The target is a DUF4375 domain-containing protein from Tardiphaga sp.; the sequence shown may be one domain of it.

Target sequence: MADIAKPGKDPADFDLSLPEDALALVEDFHGEWYNGGFSQLFANWDRTNIVLIPEALRIIGAPEAAPIVEAAIAEFPDDQDDWRDLASKAMLDPASPLGNKLWELNSPLGDLEDAIQQAAEAFELKLSEDEDL

Starting minibinder, the first reference: GFRIYFLRFTYEEDGKSYLVDAVLEYPDDLDIEDLSPKDEDEVKVHIVSVEDNPEIDPEDVLEYLLDILDNGEEEKLESFRRR

Backbone model:
Amino acid sequence: MADIAKPGKDPADFDLSLPEDALALVEDFHGEWYNGGFSQLFANWDRTNIVLIPEALRIIGAPEAAPIVEAAIAEFPDDQDDWRDLASKAMLDPASPLGNKLWELNSPLGDLEDAIQQAAEAFELKLSEDEDL
Amino acid sequence: GFRIYFLRFTYEEDGKSYLVDAVLEYPDDLDIEDLSPKDEDEVKVHIVSVEDNPEIDPEDVLEYLLDILDNGEEEKLESFRRR
């Protein structure tokens, strides 16, 4: 993986019935998470796209990573619309309960990083072969 | 809106070097790789940790970071997962 992860954008609406969207979501998720972990991911992304990540991981062939992302999602309150403020505070205070938990979850996801990348590469190849048909 | 972005780097001042973990806060309509000293008024740095010296001036650190980006020296900046 090169240098600085490319900047993510404000979340776009992803449609997981479109295989290209599932792949794009996982690639964008990985770039953001790789740079600043779950805290950065949750601080920069709208929750509507974050909650799609586990299924996108399953779609592209990395299902073992989905429960880890689901565990990170579970640390955030269901009854709030904007998780960004909580995540930003967690990133600036890693010793806080939320910051510590998100930090702990980074490790098991990191153990799967090669598997996620290999799955994404295989999935992308499959999409390009289907377009040729 | 604003984005946050983690950076780990060696900050150099007065012949001394300090490993810094920082979070850069910048407008979401800017690309981090295109930031330069001209953007200093729109960007903030938050120091998360500093090896050996907890009292460094965030404004000096921000100027240092923006010079690295402006000079295209991104290899001096590390992501959270790069070791």
């Amino acid at each position: 993986m090169a240098d600085i992860a490319k900047p993510g954008k404000d979340p776009a609406d992803f449609d997981l019935s479109l295989p290209e969207d599932a792949l794009a979501l996982v690639e964008d998720f990985h770039g953001e998470w790789y740079n600043g972990g779950f805290s950065q991911l949750f601080a920069n992304w709208d929750r509507t796209n974050i909650v799609l990540i586990p299924e996108a991981l399953r779609i592209i062939g990395a299902p073992e990573a989905a429960p880890i992302v689901e565990a990170a999602i579970a640390e955030f309150p269901d009854d709030q619309d904007d998780w960004r403020d909580l995540a930003s505070k967690a990133m600036l205070d890693p010793a806080s309960p939320l910051g510590n938990k998100l930090w702990e979850l980074n490790s098991p996801l990191g153990d799967l990083e090669d598997a996620i990348q290999q799955a994404a590469e295989a999935f992308e190849l499959k999409l390009s072969e289907d377009e040729d048909l | 809106g604003f984005r946050i972005y983690f950076l780990r780097f060696t900050y150099e001042e007065d012949g001394k070097s300090y490993l810094v973990d920082a979070v850069l806060e910048y407008p979401d309509d800017l690309d981090i790789e295109d930031l330069s000293p001209k953007d200093e008024d729109e960007v903030k740095v938050h120091i998360v940790s500093v090896e050996d010296n907890p009292e460094i001036d965030p404004e000096d650190v921000l100027e240092y970071l923006l010079d690295i980006l402006d000079n295209g020296e991104e290899e001096k900046l590390e992501s959270f997962r790069r070791r």

Everything said here about structure and binding is a computational prediction; none of it comes from an assay.

The first variant is p.Ile32Pro. Ile32 sits in the loop after the binder's second strand, where it only grazes the target's Pro7. Set against the reference, the p.Ile32Pro variant is predicted to be the superior binder, and it becomes the new reference. In the model, Pro32 lies against target Pro7, and its backbone hydrogen-bonds to target Lys6. Elsewhere, the binder's Phe6 gains contact with target Gly36. A likely reason is that proline is both nonpolar and rigid, so it suits a neighboring proline and may help hold the loop in place.

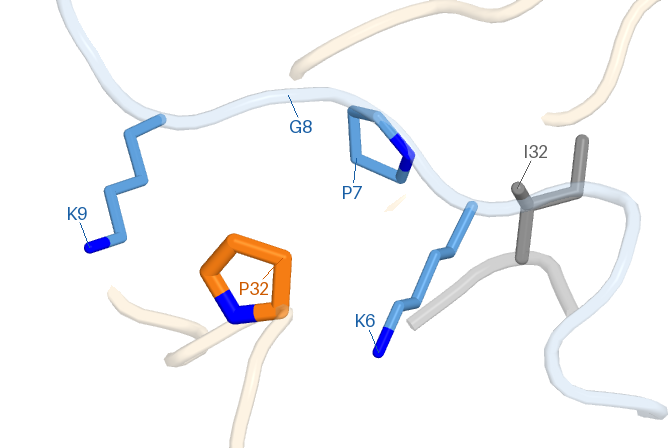
Close-up of p.Ile32Pro, with the old side chain in gray, the new one in orange and target residues Lys6, Pro7, Gly8 and Lys9 in blue. The close-ups each come from a single predicted structure, whose polar contacts are dashed; the discussion ignores those that don't recur across predictions.

The next swap is p.Glu74Tyr, in a loop near the binder's C-terminal end. Glu74 rests against target Ile4. With p.Glu74Tyr tried, binding to the target holds about steady, per model, and the reference stays as it is. Tyr74 finds no lasting partner on the target, the binder shifts in its pose, and the binder's Leu77 also lets go of Ile4. Since these contacts vanish at no clear predicted cost, this edge of the interface probably contributes little.

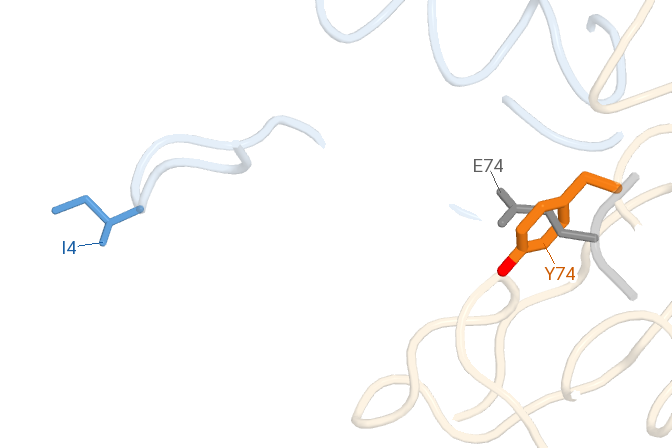
Close-up of p.Glu74Tyr beside target Ile4.

p.Arg83Leu changes the binder's last residue. Arg83 has no steady contact with the target, so the swap trades a long, positively charged side chain for a shorter, nonpolar one at what looks like a free end. Note: p.Arg83Leu is expected to weaken the complex with the target, and by a large margin. The reference is kept. The model no longer settles on a trustworthy placement for the binder, so there are no new contacts to interpret. Nor do the old ones explain the result, because Arg83 had none to lose.

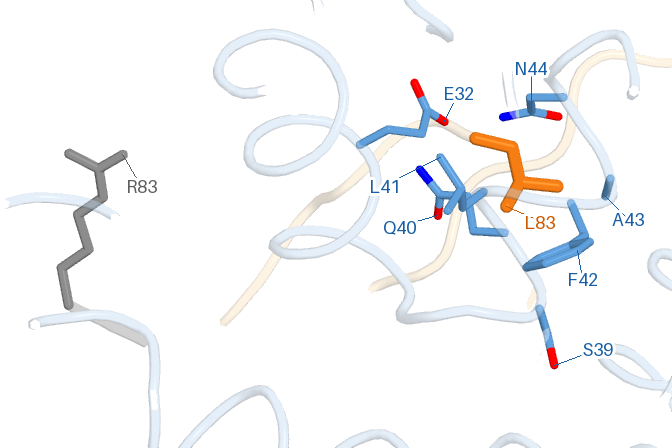
Close-up of p.Arg83Leu, with the variant laid onto the earlier design's pose near target residues Glu32 and Ser39 to Asn44.

Two swaps come together next, p.Glu33Asp and p.Arg81Tyr. Glu33, in the loop beside Pro32, packs against target Lys9 and forms a salt bridge with it. Arg81, near the C-terminus, lies over target Trp33, Tyr34 and Gly110, pairs backbone to backbone with Tyr34, and forms a salt bridge with target Glu113. The modeled complex suggests that the pair, versus the reference, loosens binding to the target, so neither swap is carried forward. Tyr81 keeps the packing and the backbone pairing, and its side chain adds a hydrogen bond to the backbone of Gly110. Asp33 merely brushes target Ile4. Both salt bridges are gone, which may matter, but this variant cannot say which swap does the harm.

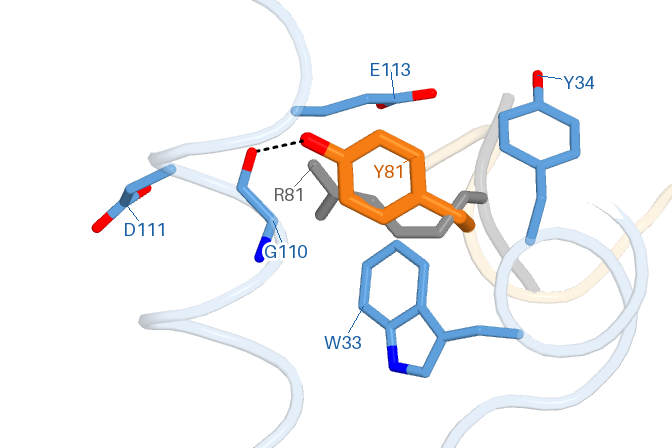
Close-up of p.Arg81Tyr near target residues Trp33, Tyr34, Gly110, Asp111 and Glu113.

p.Ile4Tyr turns to the binder's first strand. Ile4 packs on target Gln40, Ala43 and Met91, while its backbone hydrogen-bonds to target Asn44. Relative to the reference, p.Ile4Tyr seems to favor complex formation with the target, and it is carried forward. Tyr4 keeps the backbone bond and now packs on target Ser88 and Met91, giving up Gln40 and Ala43. The pose shifts, and some neighboring contacts are lost, including the hydrogen bond between the binder's Tyr5 and target Asn35. The gain probably reflects the larger aromatic side chain, which can cover Met91 and still reach Ser88.

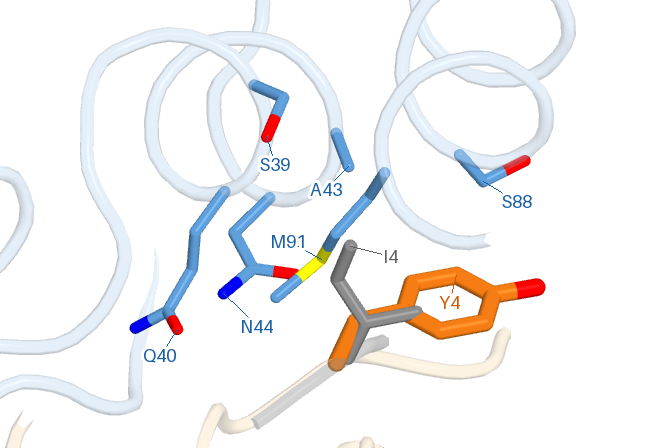
Close-up of p.Ile4Tyr near target residues Ser39, Gln40, Ala43, Asn44, Ser88 and Met91.

The following variant is p.Glu33Asn. In the current reference, Glu33 packs on target Lys6. Should p.Glu33Asn be adopted, the target is expected to be held more weakly, so the reference stands. Asn33 turns to other partners: it packs on target Asp3, and its side chain hydrogen-bonds to the backbone of target Ile4. The binder's Tyr5 also picks up target Ala5. On paper this looks like a fair exchange, and the contacts do not explain the predicted loss. They do show that an added hydrogen bond is no guarantee of a better design.

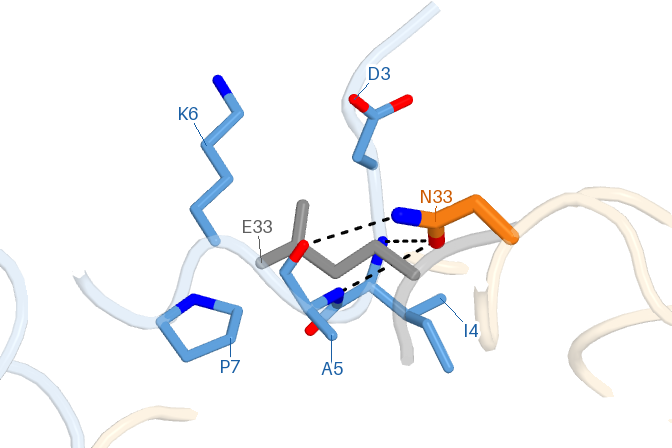
Close-up of p.Glu33Asn near target residues Asp3 to Pro7.

p.Val23Leu is a small change on the binder's second strand, where Val23 packs against target Met91 and Leu92. Set against the reference, the p.Val23Leu variant is predicted to be far inferior, and it is dropped. Leu23 still touches Met91 but loses Leu92. The pose shifts, and the contacts of Phe6 with target Gly36 and of Val48 with target Pro94 disappear. A new salt bridge between the binder's Asp28 and target Arg84 does not make up for this. Both side chains are nonpolar, so size is the likelier problem: the longer leucine may not fit where valine does.

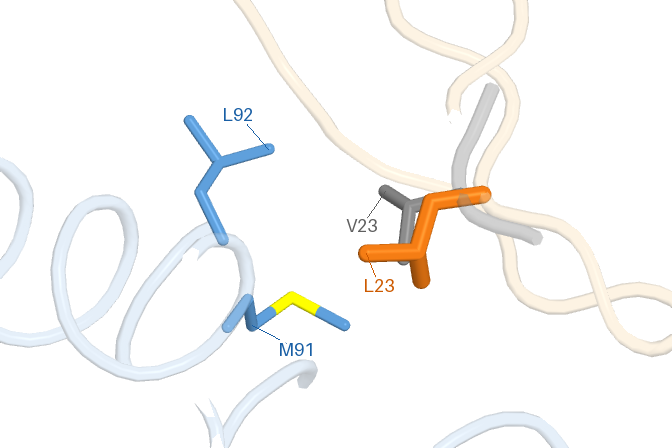
Close-up of p.Val23Leu against target residues Met91 and Leu92.

p.Glu33Asp now appears on its own, with Glu33 again packing on target Lys6. With p.Glu33Asp tried, binding to the target drops, per model, and the reference is unchanged. Asp33 has no steady contact with the target, and Tyr5 loses its packing on target Pro7. Aspartate carries the same charge on a shorter side chain, which probably explains why it no longer reaches Lys6. The result also suggests that this swap could account for some of the loss in the earlier pair, though it does not clear p.Arg81Tyr.

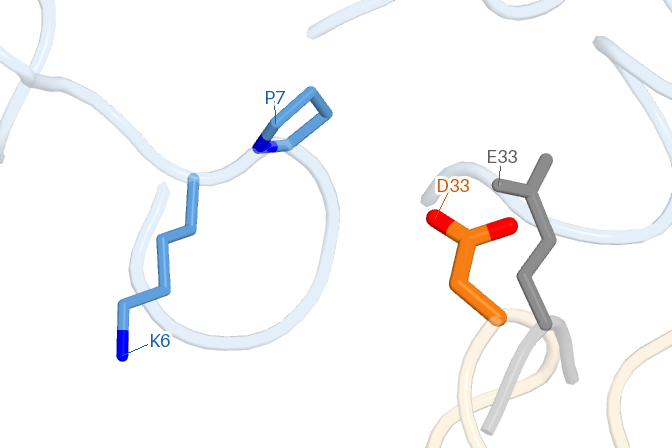
Close-up of p.Glu33Asp near target residues Lys6 and Pro7.

The next variant joins p.Phe6Ile and p.Asp31Asn. Phe6, on the first strand, packs on target Gly36, and its backbone hydrogen-bonds to target Asn35 and Gln40. Asp31 has no steady contact. Note: the pair is expected to weaken the complex with the target, and the reference remains. Ile6 keeps only the backbone bond to Gln40, and Asn31 still touches nothing. Further along, Ser79 and Arg81 lose contacts with target Tyr34, and Phe80 loses target Asn106. Isoleucine is smaller and has no aromatic ring, so it may support this region less well, but the two swaps are not separated here.

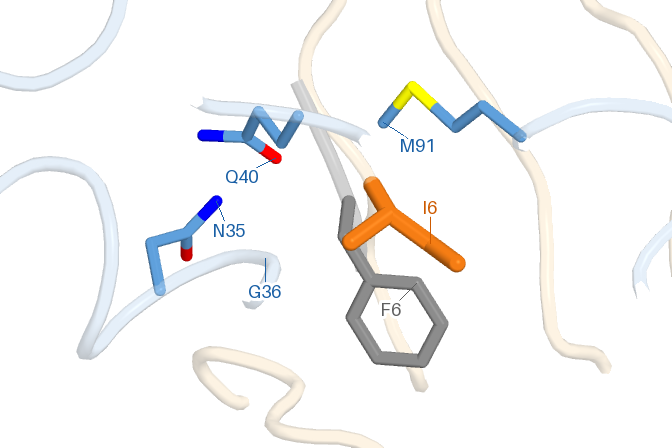
Close-up of p.Phe6Ile near target residues Asn35, Gly36, Gln40 and Met91.

p.Phe6Leu tests the same position alone, starting from the same contacts with target Asn35, Gly36 and Gln40. The modeled complex suggests that p.Phe6Leu, versus the reference, loosens binding to the target, and the phenylalanine stays. Leu6 still packs on Gly36 and keeps the backbone bond to Gln40, but the one to Asn35 is missing. Arg3 also loses its packing on target Gly8, while Pro32 gains target Pro7. Leucine is nonpolar too, so greasiness alone does not seem to be enough; the size and flatness of the ring probably count.

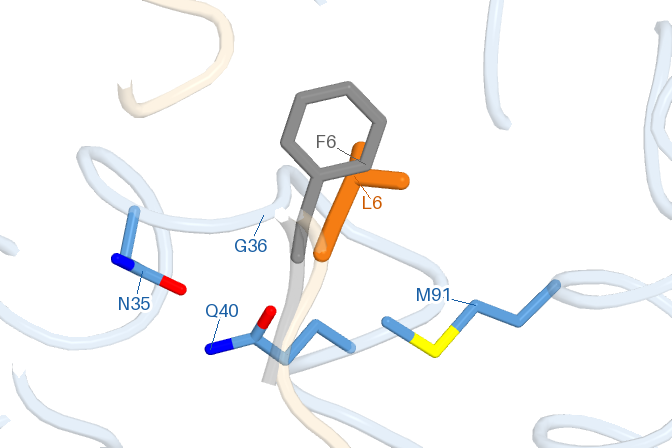
Close-up of p.Phe6Leu near target residues Asn35, Gly36, Gln40 and Met91.

p.Phe6Ile returns, this time with p.Arg82Glu. Arg82, next to the binder's last residue, barely meets target Tyr34. Relative to the reference, the pair seems to disfavor complex formation with the target and is not kept. Ile6 packs on Gly36 and Met91 of the target but again lacks the backbone bond to Asn35. Glu82 has no steady contact, and Ser79 comes away from target Tyr34 and Asn35. Both variants containing p.Phe6Ile are predicted to be weaker, which fits a need for the aromatic ring, although each carries a second swap.

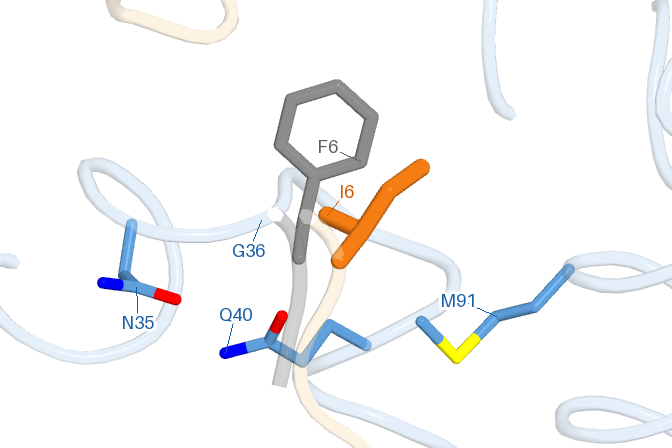
Close-up of p.Phe6Ile, from the variant that also carries p.Arg82Glu, near target residues Asn35, Gly36, Gln40 and Met91.

p.Glu33Ala removes nearly all of the side chain that packs on target Lys6. Should p.Glu33Ala be adopted, the target is expected to be held about equally tightly, so the reference does not change. Ala33 just touches target Ile4. Tyr5 trades its packing on target Pro7 for contact with Ile4 and a hydrogen bond to Asn35, which may offset the loss. Because neutral alanine is tolerated, the negative charge at position 33 does not appear essential, even though asparagine and aspartate both fare worse there.

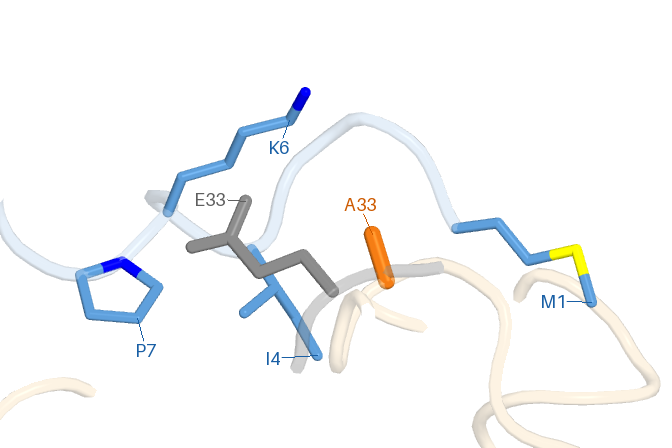
Close-up of p.Glu33Ala near target residues Met1, Ile4, Lys6 and Pro7.

p.Phe6Met offers a long, flexible, nonpolar side chain in place of the ring that packs on target Gly36. Set against the reference, the p.Phe6Met variant is predicted to be inferior, and Phe6 is retained. Met6 packs on target Gly36 and Met91 and keeps the backbone bond to Gln40, but the bond to Asn35 is lost once more, as is the backbone pairing of Arg81 with target Tyr34. Extra contact with Met91 does not compensate. As with leucine, the missing aromatic ring is the plainest explanation.

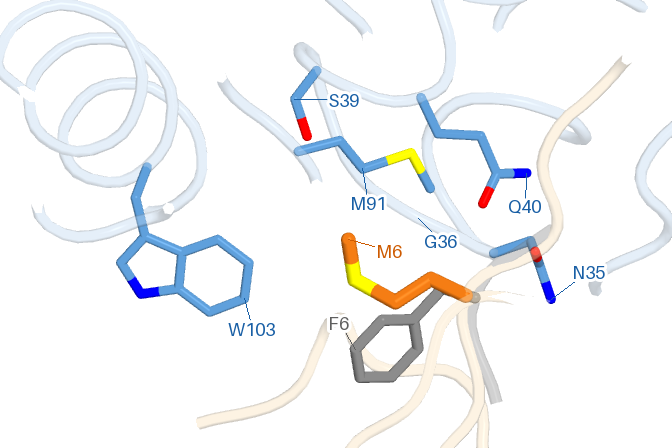
Close-up of p.Phe6Met near target residues Asn35, Gly36, Ser39, Gln40, Met91 and Trp103.

Two neighbors change together in p.Arg81Met and p.Arg82Asp. Arg81 packs on target Trp33 and Tyr34, pairs with Tyr34 through the backbone, hydrogen-bonds to the backbone of Gly110 and forms a salt bridge with Glu113. Arg82 barely meets Tyr34. With both swaps tried, binding to the target rises, per model, and the pair is carried forward. Met81 gives up Gly110 and Glu113 but keeps the packing and the backbone pairing. Asp82 hydrogen-bonds to Tyr34 and packs on it, and Ser79 gains a hydrogen bond to target Asn35. Nonpolar methionine probably suits the aromatic surface, while the short, polar aspartate suits Tyr34's polar side. How much each swap contributes is unknown.

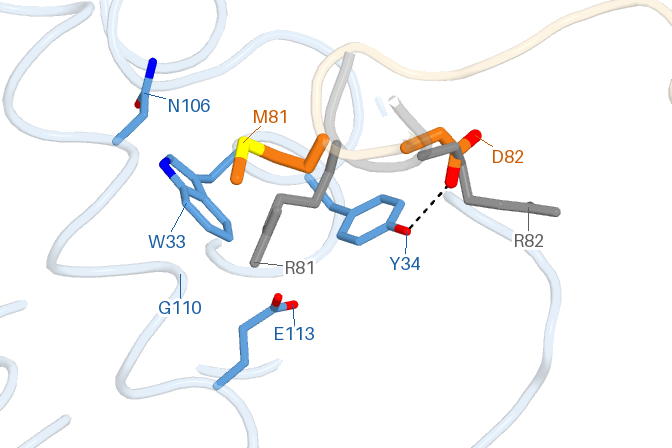
Close-up of p.Arg81Met and p.Arg82Asp near target residues Trp33, Tyr34, Asn106, Gly110 and Glu113.

p.Tyr4His and p.Tyr5Trp alter adjacent residues on the first strand. Tyr4 packs on target Ser88 and Met91 and bonds through its backbone to Asn44; Tyr5 packs on target Pro7 and Asn35. Note: the pair is expected to weaken the complex with the target, and both tyrosines stay. His4 keeps those contacts, adds Ala43, and hydrogen-bonds to Asn44 and Ser88 through its side chain. Trp5 keeps Pro7 but loses Asn35, while Glu33 gains a salt bridge with target Lys6. The added polar contacts do not pay off in the prediction. Tryptophan's bulk may be a poor fit, but the blame cannot be divided.

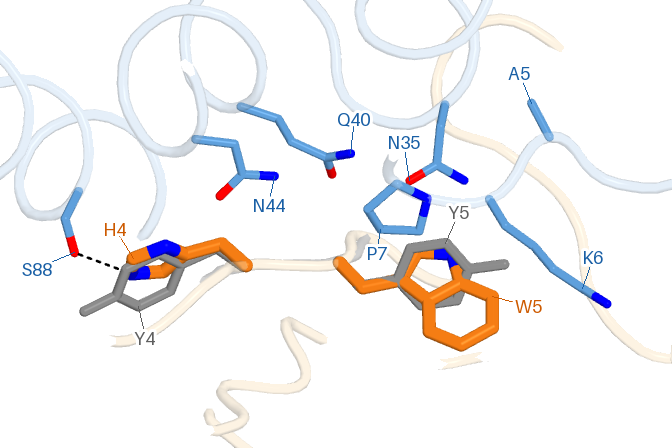
Close-up of p.Tyr4His and p.Tyr5Trp near target residues Ala5, Lys6, Pro7, Asn35, Gln40, Asn44 and Ser88.

The last variant combines p.Leu30Lys and p.Met81Arg. Leu30 has no steady contact, while Met81 packs on target Trp33 and Tyr34 and pairs with Tyr34 through the backbone. The modeled complex suggests that the pair, versus the reference, loosens binding to the target, so it is set aside. Lys30 still touches nothing, Arg81 shows the same contacts as Met81, and Phe80 regains target Gly37. The contacts therefore do not explain the drop. Arg81 does not recover its salt bridge with Glu113, so its charge may simply go unrewarded here.

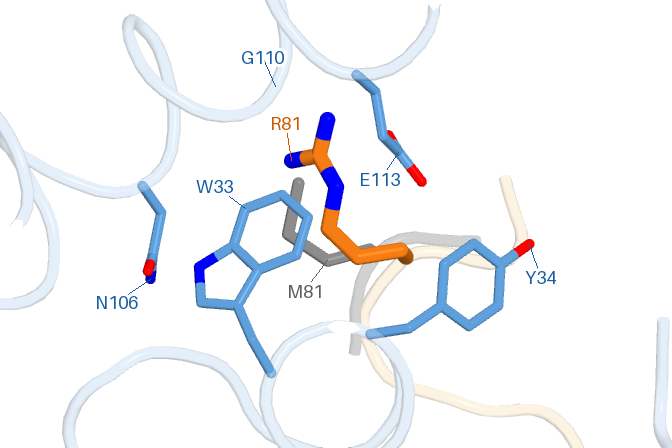
Close-up of p.Met81Arg near target residues Trp33, Tyr34, Asn106, Gly110 and Glu113.

The best design overall is therefore the one carrying p.Ile32Pro, p.Ile4Tyr, p.Arg81Met and p.Arg82Asp. It is predicted to bind far better than the starting design, with a confidently modeled interface.

Final design: GFRYYFLRFTYEEDGKSYLVDAVLEYPDDLDPEDLSPKDEDEVKVHIVSVEDNPEIDPEDVLEYLLDILDNGEEEKLESFMDR

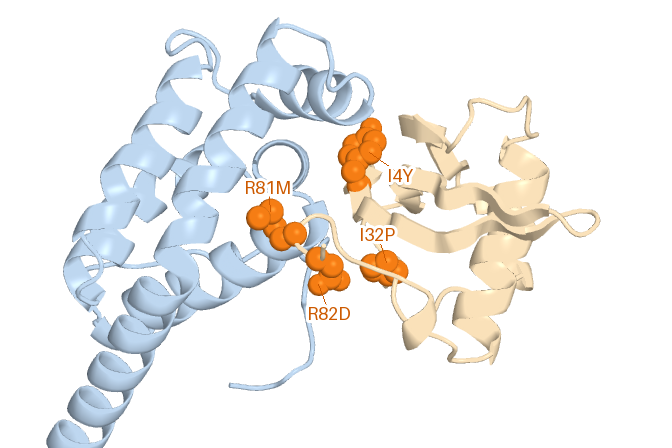
The whole final complex, with the target in pale blue, the binder in pale orange and the side chains that differ from the starting design as orange spheres.

For this target, the predictions favor a binder whose first strand carries much of the interface. Arg3 reaches target Asp10 and Glu32 with its positive charge and hydrogen-bonds to the backbones of Gly8, Lys9 and Asn44; it was never varied, so its importance is inferred from contacts alone. Position 4 favors tyrosine over isoleucine, against Ser88 and Met91. Position 6 wants phenylalanine: leucine and methionine each weaken the prediction alone, and isoleucine does so in two pairs. Tyr5 is best left in place, though its replacement was tried only alongside another swap.

On the second strand, position 23 calls for compact valine against Met91 and Leu92, and leucine is to be avoided. Proline suits position 32, beside target Pro7. At position 33, glutamate or alanine serves about equally well, while aspartate and asparagine do not.

Near the C-terminus, Phe80 sits among Gly36, Trp103 and Asn106 and was not tested. Methionine at 81 and aspartate at 82 work well together against Trp33 and Tyr34, with their separate shares unresolved. Arg83 should stay, for reasons the contacts do not reveal. Position 74 looks freer to change. Above all, the predictions favor side chains that fit over extra polar contacts: several variants gain hydrogen bonds or salt bridges and are still expected to bind more weakly.